# Editing a minibinder against a phosphohistidine phosphatase

The target is a phosphohistidine phosphatase from Lewinellaceae.

Target sequence: MKQVYFVRHAKSSWADPNLKDHDRPLNSRGKRDAPDMAARLAKSGLKVDGILTSSAKRTRQTAKVFAEAFGLGKDRILKEKQLYHAGPRTIEKCVRQLPDDWNTVLVFGHNPGYTEVANHLRNDDYIGNVPTCGIVGSELKVKKWSDWEMARAQRSAYYYPKQKK

Starting binder: RRKLYIRLQLVDDNGKLIEVEYIFEFPGDISKSFLDDEDDLAELALYAVRQTGDPEMEKLAEKYLQKLMKGDPSKFLKKIGGFSIKFIE

This is the structural model for those sequences.
Amino acid sequence: MKQVYFVRHAKSSWADPNLKDHDRPLNSRGKRDAPDMAARLAKSGLKVDGILTSSAKRTRQTAKVFAEAFGLGKDRILKEKQLYHAGPRTIEKCVRQLPDDWNTVLVFGHNPGYTEVANHLRNDDYIGNVPTCGIVGSELKVKKWSDWEMARAQRSAYYYPKQKK
Amino acid sequence: RRKLYIRLQLVDDNGKLIEVEYIFEFPGDISKSFLDDEDDLAELALYAVRQTGDPEMEKLAEKYLQKLMKGDPSKFLKKIGGFSIKFIE
Repeated sequence: MKQVYFVRHAKSSWADPNLKDHDRPLNSRGKRDAPDMAARLAKSGLKVDGILTSSAKRTRQTAKVFAEAFGLGKDRILKEKQLYHAGPRTIEKCVRQLPDDWNTVLVFGHNPGYTEVANHLRNDDYIGNVPTCGIVGSELKVKKWSDWEMARAQRSAYYYPKQKK
Repeated sequence: RRKLYIRLQLVDDNGKLIEVEYIFEFPGDISKSFLDDEDDLAELALYAVRQTGDPEMEKLAEKYLQKLMKGDPSKFLKKIGGFSIKFIE
């Protein structure tokens, strides 16, 4: 069983107009939402083997909060520049390259690709927008990540910051 | 099924106007909340530029967004001269 939880970065800051988009950090809302959402995912009893993150600062900051919540060290966090504003095809390619001894992975990235992912997974309930720090869970019975296919994976969870608990 | 039309007007280093158009298609109705969030608007703009496959366009789009973000970002995302988003069909 391979499980992937797609996590859109938490709310970012626009306060410094001299920063490149890649380097924009989380804002105060994002710094509150990220630990709240990490705790919410941890309450599900999920055990996480590793993290894959876009290279953007806002995704790396969000991923660090989740890594702390799940007790993951730096050796369990992979950066992937190709996830920076990636579409579903590129996201699938990155997932298929994950270490095979990892069975449950959090993957941090960006919209609109993540809203597309949510709806390309097998599902009966269309999601119109995955908000910042939204989490889309998926599962597929395969032994190797190279056998993972987005169209075959079942959407298993959907959490977001303003959802009733 | 609703589609989301994205139009960007970018100015290259020589002062030449370049226009990027992209139609974002979903299998169902897109939430109007895509239009209410600065992160969504910026991410849509950069995503559309990446679909051109042109690394120079991507660099220009990042530069353009940074310049337009000076001051009030909410004004920028709602009423920028070179950026528009609307539902079509």

All structures and binding effects here are computed estimates, and confirming them would take experiments.

## D to N at position 29 and E to L at position 38

How do these two loop edits compare with the starting binder, our first reference?

The pair ranks worse, and no reliable binding pose emerges. In the reference, binder D29 only grazes the target, while E38 forms a salt bridge with target K11 and rests against W14. Leucine cannot make that bridge, a plausible cost, though neither edit is tested alone.

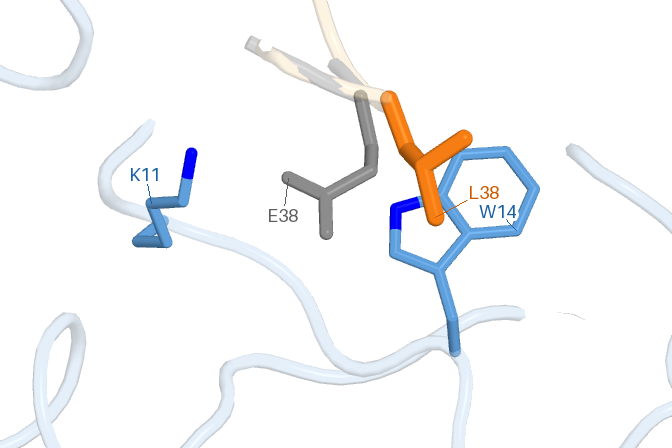
E to L at position 38 beside target K11 and W14, with the old side chain gray, the new one orange and target residues blue. Each close-up shows one of several predicted models, with close polar atoms joined by dashes; a bond that most other predictions lack is treated as absent in the text.

## S to E at position 33

What does a glutamate do in the first helix?

It is predicted to be neutral. The serine brushes target N129, and the glutamate finds no lasting partner, suggesting that this side chain contributes little.

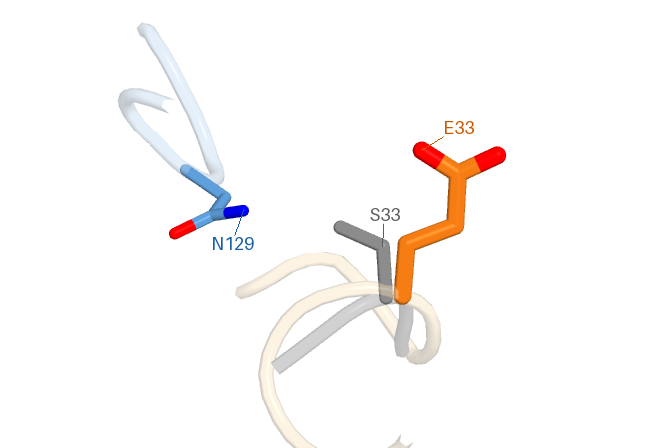
S to E at position 33, with target N129.

## Y to E at position 47

Can an acid replace this tyrosine in the second helix?

The modelled interface deteriorates, leaving no dependable pose. Binder Y47 lies against target A86, G87 and P112 and hydrogen-bonds to E116. Glutamate gives up the ring that covers this patch, and its charge may also repel E116.

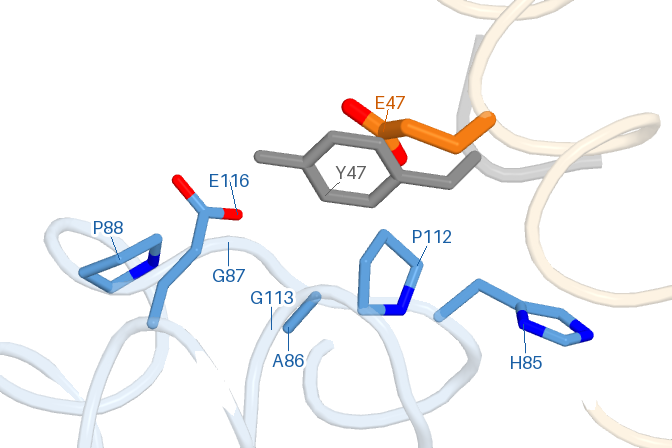
Y to E at position 47, with target A86, G87, P112 and E116.

## D to P at position 29 and E to D at position 62

What follows from a proline in the loop and a shorter acid in the third helix?

The design ranks about level with the reference, which stays. Binder P29 gains packing against target Y126, while D62 loses the glutamate's hydrogen bond to target Y84 and only skims K20 and D21. The effects may be small or may cancel.

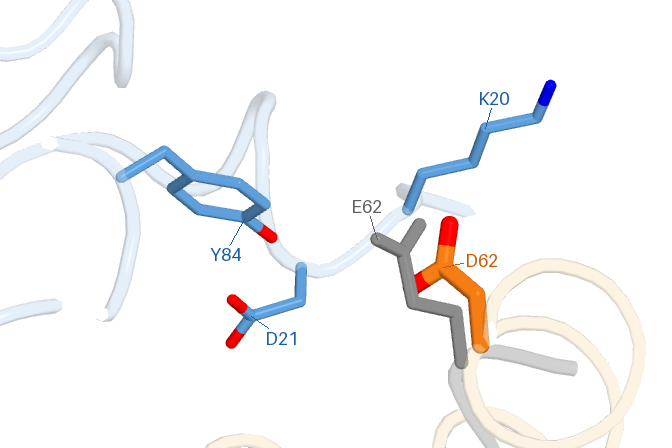
E to D at position 62, with target K20, D21 and Y84.

## F to S at position 34 and E to R at position 43

How does the binder fare with a small polar residue at 34 and a reversed charge at 43?

It underperforms in silico, with no trustworthy pose. Binder F34 covers target P112, T115 and N129, a surface too broad for serine. Binder E43 forms a salt bridge with target R8 and hydrogen-bonds to H9 and the N111 backbone, so arginine would bring like charges together. Either edit could be responsible.

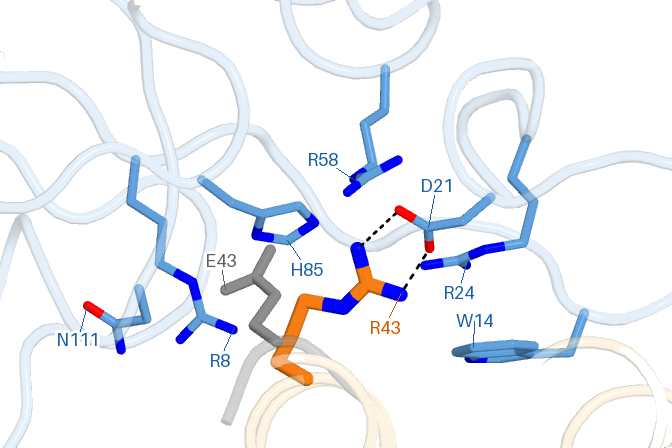
E to R at position 43, with target R8, H85 and N111.

## D to N at position 40 and E to D at position 62

What happens when an amide in the second helix accompanies the shorter acid at 62?

The modelled interface improves greatly, and both edits enter the new reference. Binder N40 trades the aspartate's salt bridge with target R8 for a hydrogen bond and keeps its bonds to N111 and N129. Binder D37 switches its salt bridge from target K11 to R8. Binder D62 now packs against target K20 and bonds to the D21 backbone.

A neutral amide may relieve crowding among the binder's acids near R8. The earlier neutral round containing D62 hints that N40 matters more, but neither edit is isolated.

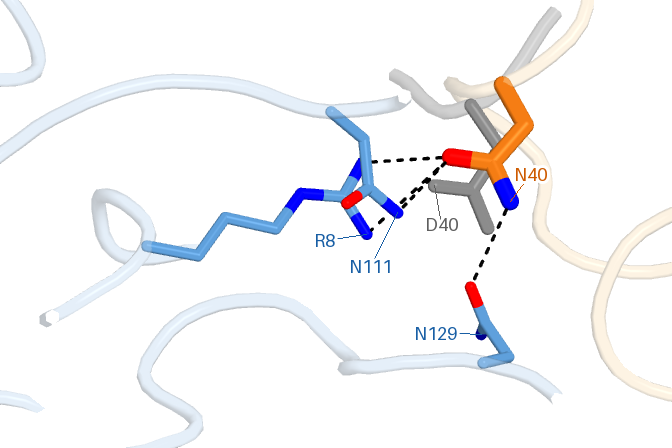
D to N at position 40, with target R8, N111 and N129.

## L to I at position 44

Does it matter where this second-helix side chain branches?

Isoleucine is predicted to be deleterious. Both residues pack against target P112, so the contacts do not explain the result. Branching nearer the backbone may suit the helix less well.

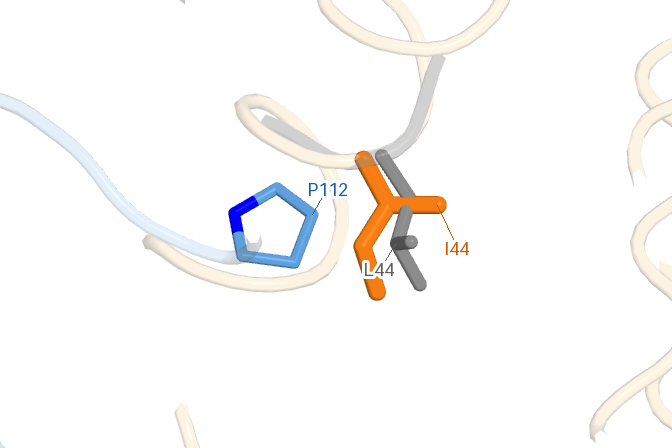
L to I at position 44, with target P112.

## P to V at position 27

What is the effect of valine in this loop?

It outperforms the reference in silico and is carried forward. The proline touches target N119 and Y126, whereas valine keeps only N119, and binder E43 loses its hydrogen bond to target H9. These losses do not account for a gain; perhaps the loop settles more easily without proline's constraint.

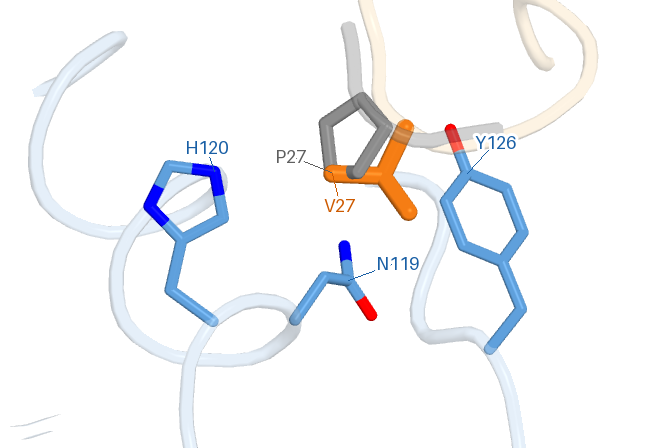
P to V at position 27, with target N119, H120 and Y126.

## Y to K at position 47 and K to F at position 70

What if the helix exchanges a ring for a lysine while a later loop does the reverse?

The design ranks far worse. Binder K47 makes only glancing contact with target H85, G87 and P112, losing the tyrosine's packing and its bond to E116. Position 70 barely reaches target W14 with either residue. Since glutamate at 47 also ranks worse, the missing ring is the likelier cause, though F70 may contribute.

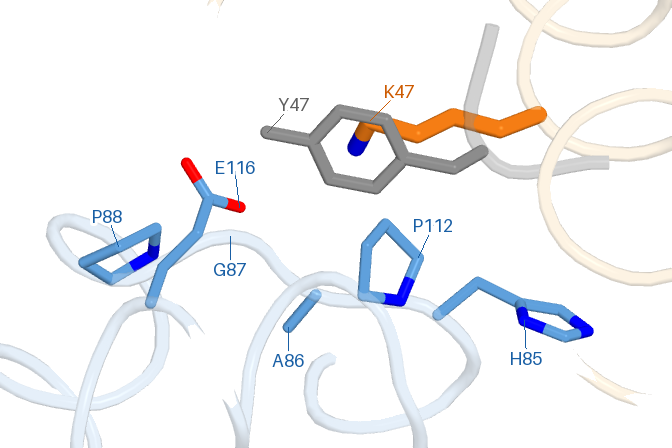
Y to K at position 47, with target H85, G87, P112 and E116.

## D to P at position 29

How does this loop proline perform on its own?

The ranking is essentially unchanged, and D29 stays. Proline adds packing against target Y126, but both residues hydrogen-bond to it through their backbone, which may explain the tolerance.

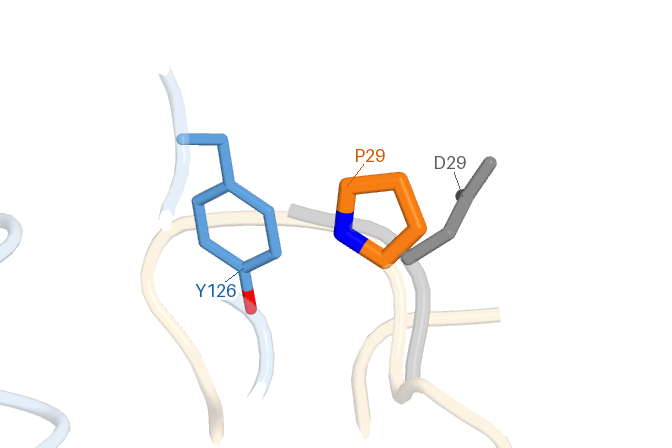
D to P at position 29, with target Y126.

## A to I at position 42

What does extra bulk do at this second-helix position?

The edit is predicted to be neutral and is not kept. Alanine and isoleucine both rest on target W14, while binder G71 and P73 lose their contacts with that tryptophan. The larger side chain may simply trade one way of covering it for another.

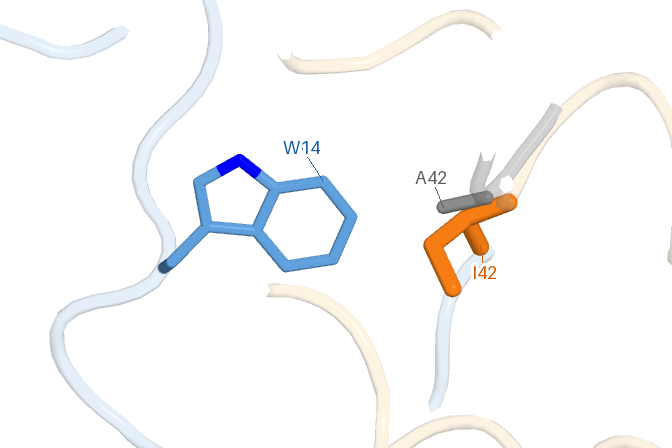
A to I at position 42, with target W14.

## F to Y at position 34

How does the first helix respond to an added hydroxyl?

Tyrosine is predicted to impair binding. It retains the phenylalanine's contact with target N129 but loses P112, and binder D29 and D37 lose hydrogen bonds to target Y126 and N129, respectively. The polar tip may push the ring off the nonpolar proline.

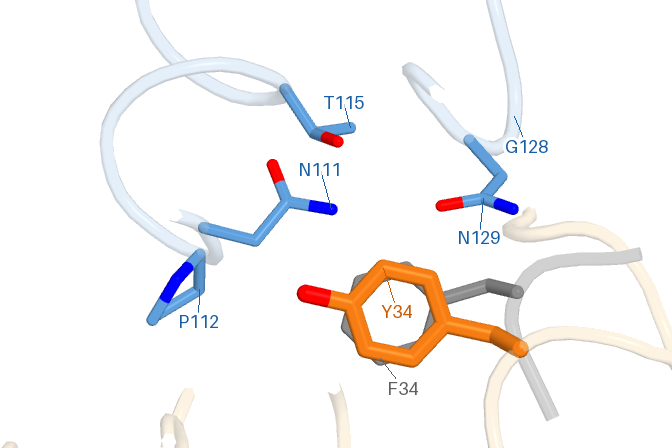
F to Y at position 34, with target P112 and N129.

## D to E at position 37

What comes of lengthening this loop acid?

The modelled interface deteriorates sharply. Both acids form a salt bridge with target R8 and a hydrogen bond to N129, so their own contacts offer no explanation. Elsewhere, binder G28 loses its bond to target Y126, and G71 and P73 leave W14. The extra length may shift how the binder sits.

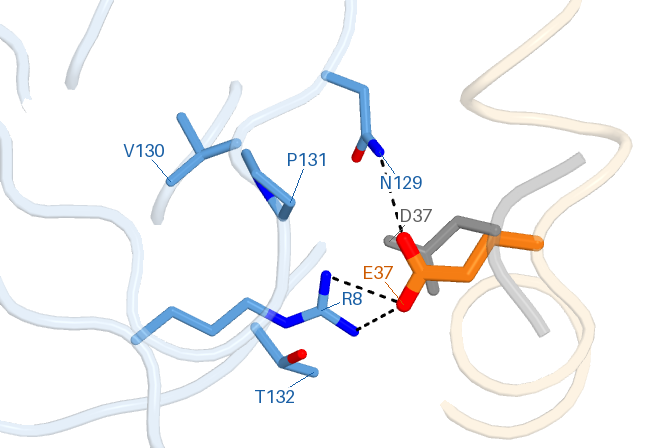
D to E at position 37, with target R8 and N129.

## E to K at position 43 and M to F at position 69

How do a lysine in the second helix and a ring in the third fare together?

They rank far worse, and no credible pose is found. Lysine cannot replace binder E43's salt bridge with target R8, while phenylalanine is stiffer than the methionine lying against target W14. Both positive residues tried at 43 accompany a worse ranking, suggesting repulsion, but each comes with another edit.

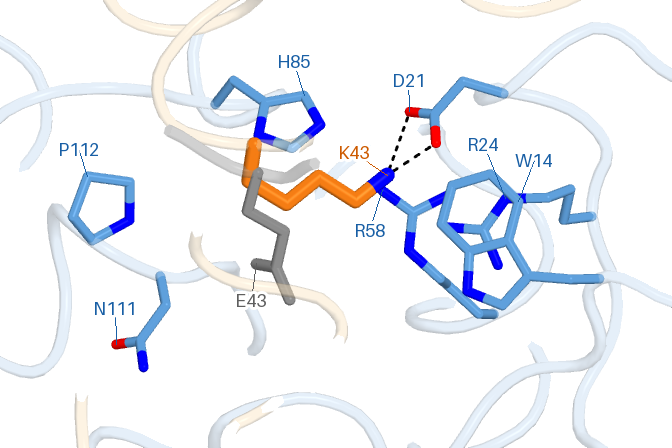
E to K at position 43, with target H85, N111 and W14.

## L to Q at position 46

What does a polar side chain do in place of this second-helix leucine?

It is predicted to improve binding and joins the reference. Glutamine packs against target D21 and H85 just as leucine does, and its amide plausibly suits these polar neighbours better. Binder D62 also gains hydrogen bonds to the backbone of target D21 and H22, despite sitting close to D21's like charge.

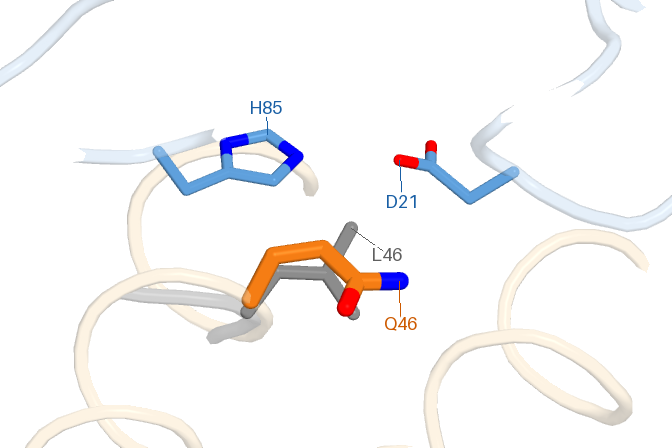
L to Q at position 46, with target D21 and H85.

## F to E at position 34

Can an acid stand in for the ring in the first helix?

It underperforms by a wide margin in silico. Like tyrosine, glutamate keeps target N129 but loses P112, and binder S31 and S33 lose hydrogen bonds to target G128 and N129, respectively. Every replacement tried at 34 is more polar than phenylalanine, which suggests a need for nonpolar cover here.

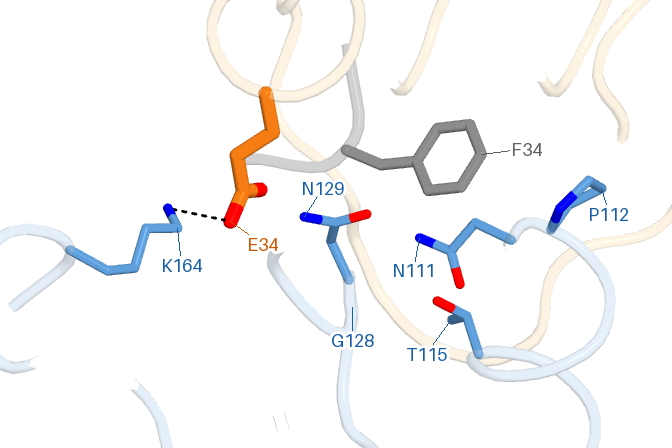
F to E at position 34, with target P112 and N129.

## What the predictions favor

The best design ranks far better than the start and has a confidently predicted interface. It carries P to V at position 27, D to N at position 40, L to Q at position 46 and E to D at position 62.

Final binder: RRKLYIRLQLVDDNGKLIEVEYIFEFVGDISKSFLDDEDNLAELAQYAVRQTGDPEMEKLADKYLQKLMKGDPSKFLKKIGGFSIKFIE

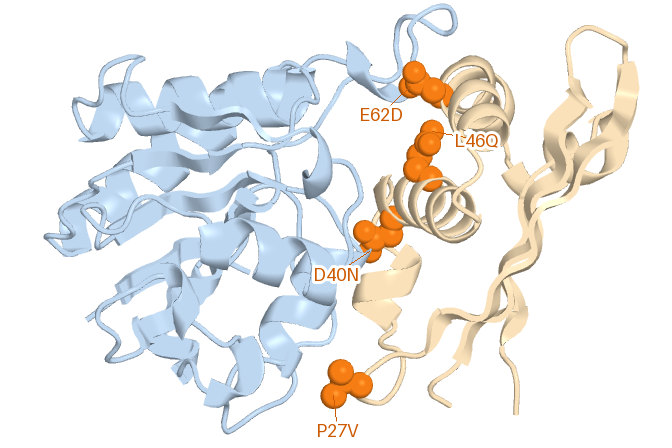
The final complex, with the target pale blue, the binder pale orange and side chains that differ from the start as orange spheres.

Around target P112, the predictions favor nonpolar and aromatic cover from binder F34, L44 and Y47. Around target R8, they favor a short acid at binder position 37, glutamate at 43 and, with D62 present, a neutral amide at 40. Binder E38 and D39 supply acids for target K11. Glutamine at 46 suits target D21 and H85, and valine at 27 is preferred to proline beside target N119. Binder positions 29, 33 and 42 tolerate the substitutions tried singly, without gain.

The predictions argue against polar replacements at binder position 34, either charge at 47 and, less certainly, positive charge at 43 or leucine at 38. Even conservative edits need care: isoleucine at 44 and glutamate at 37 keep their contacts yet are predicted to impair binding.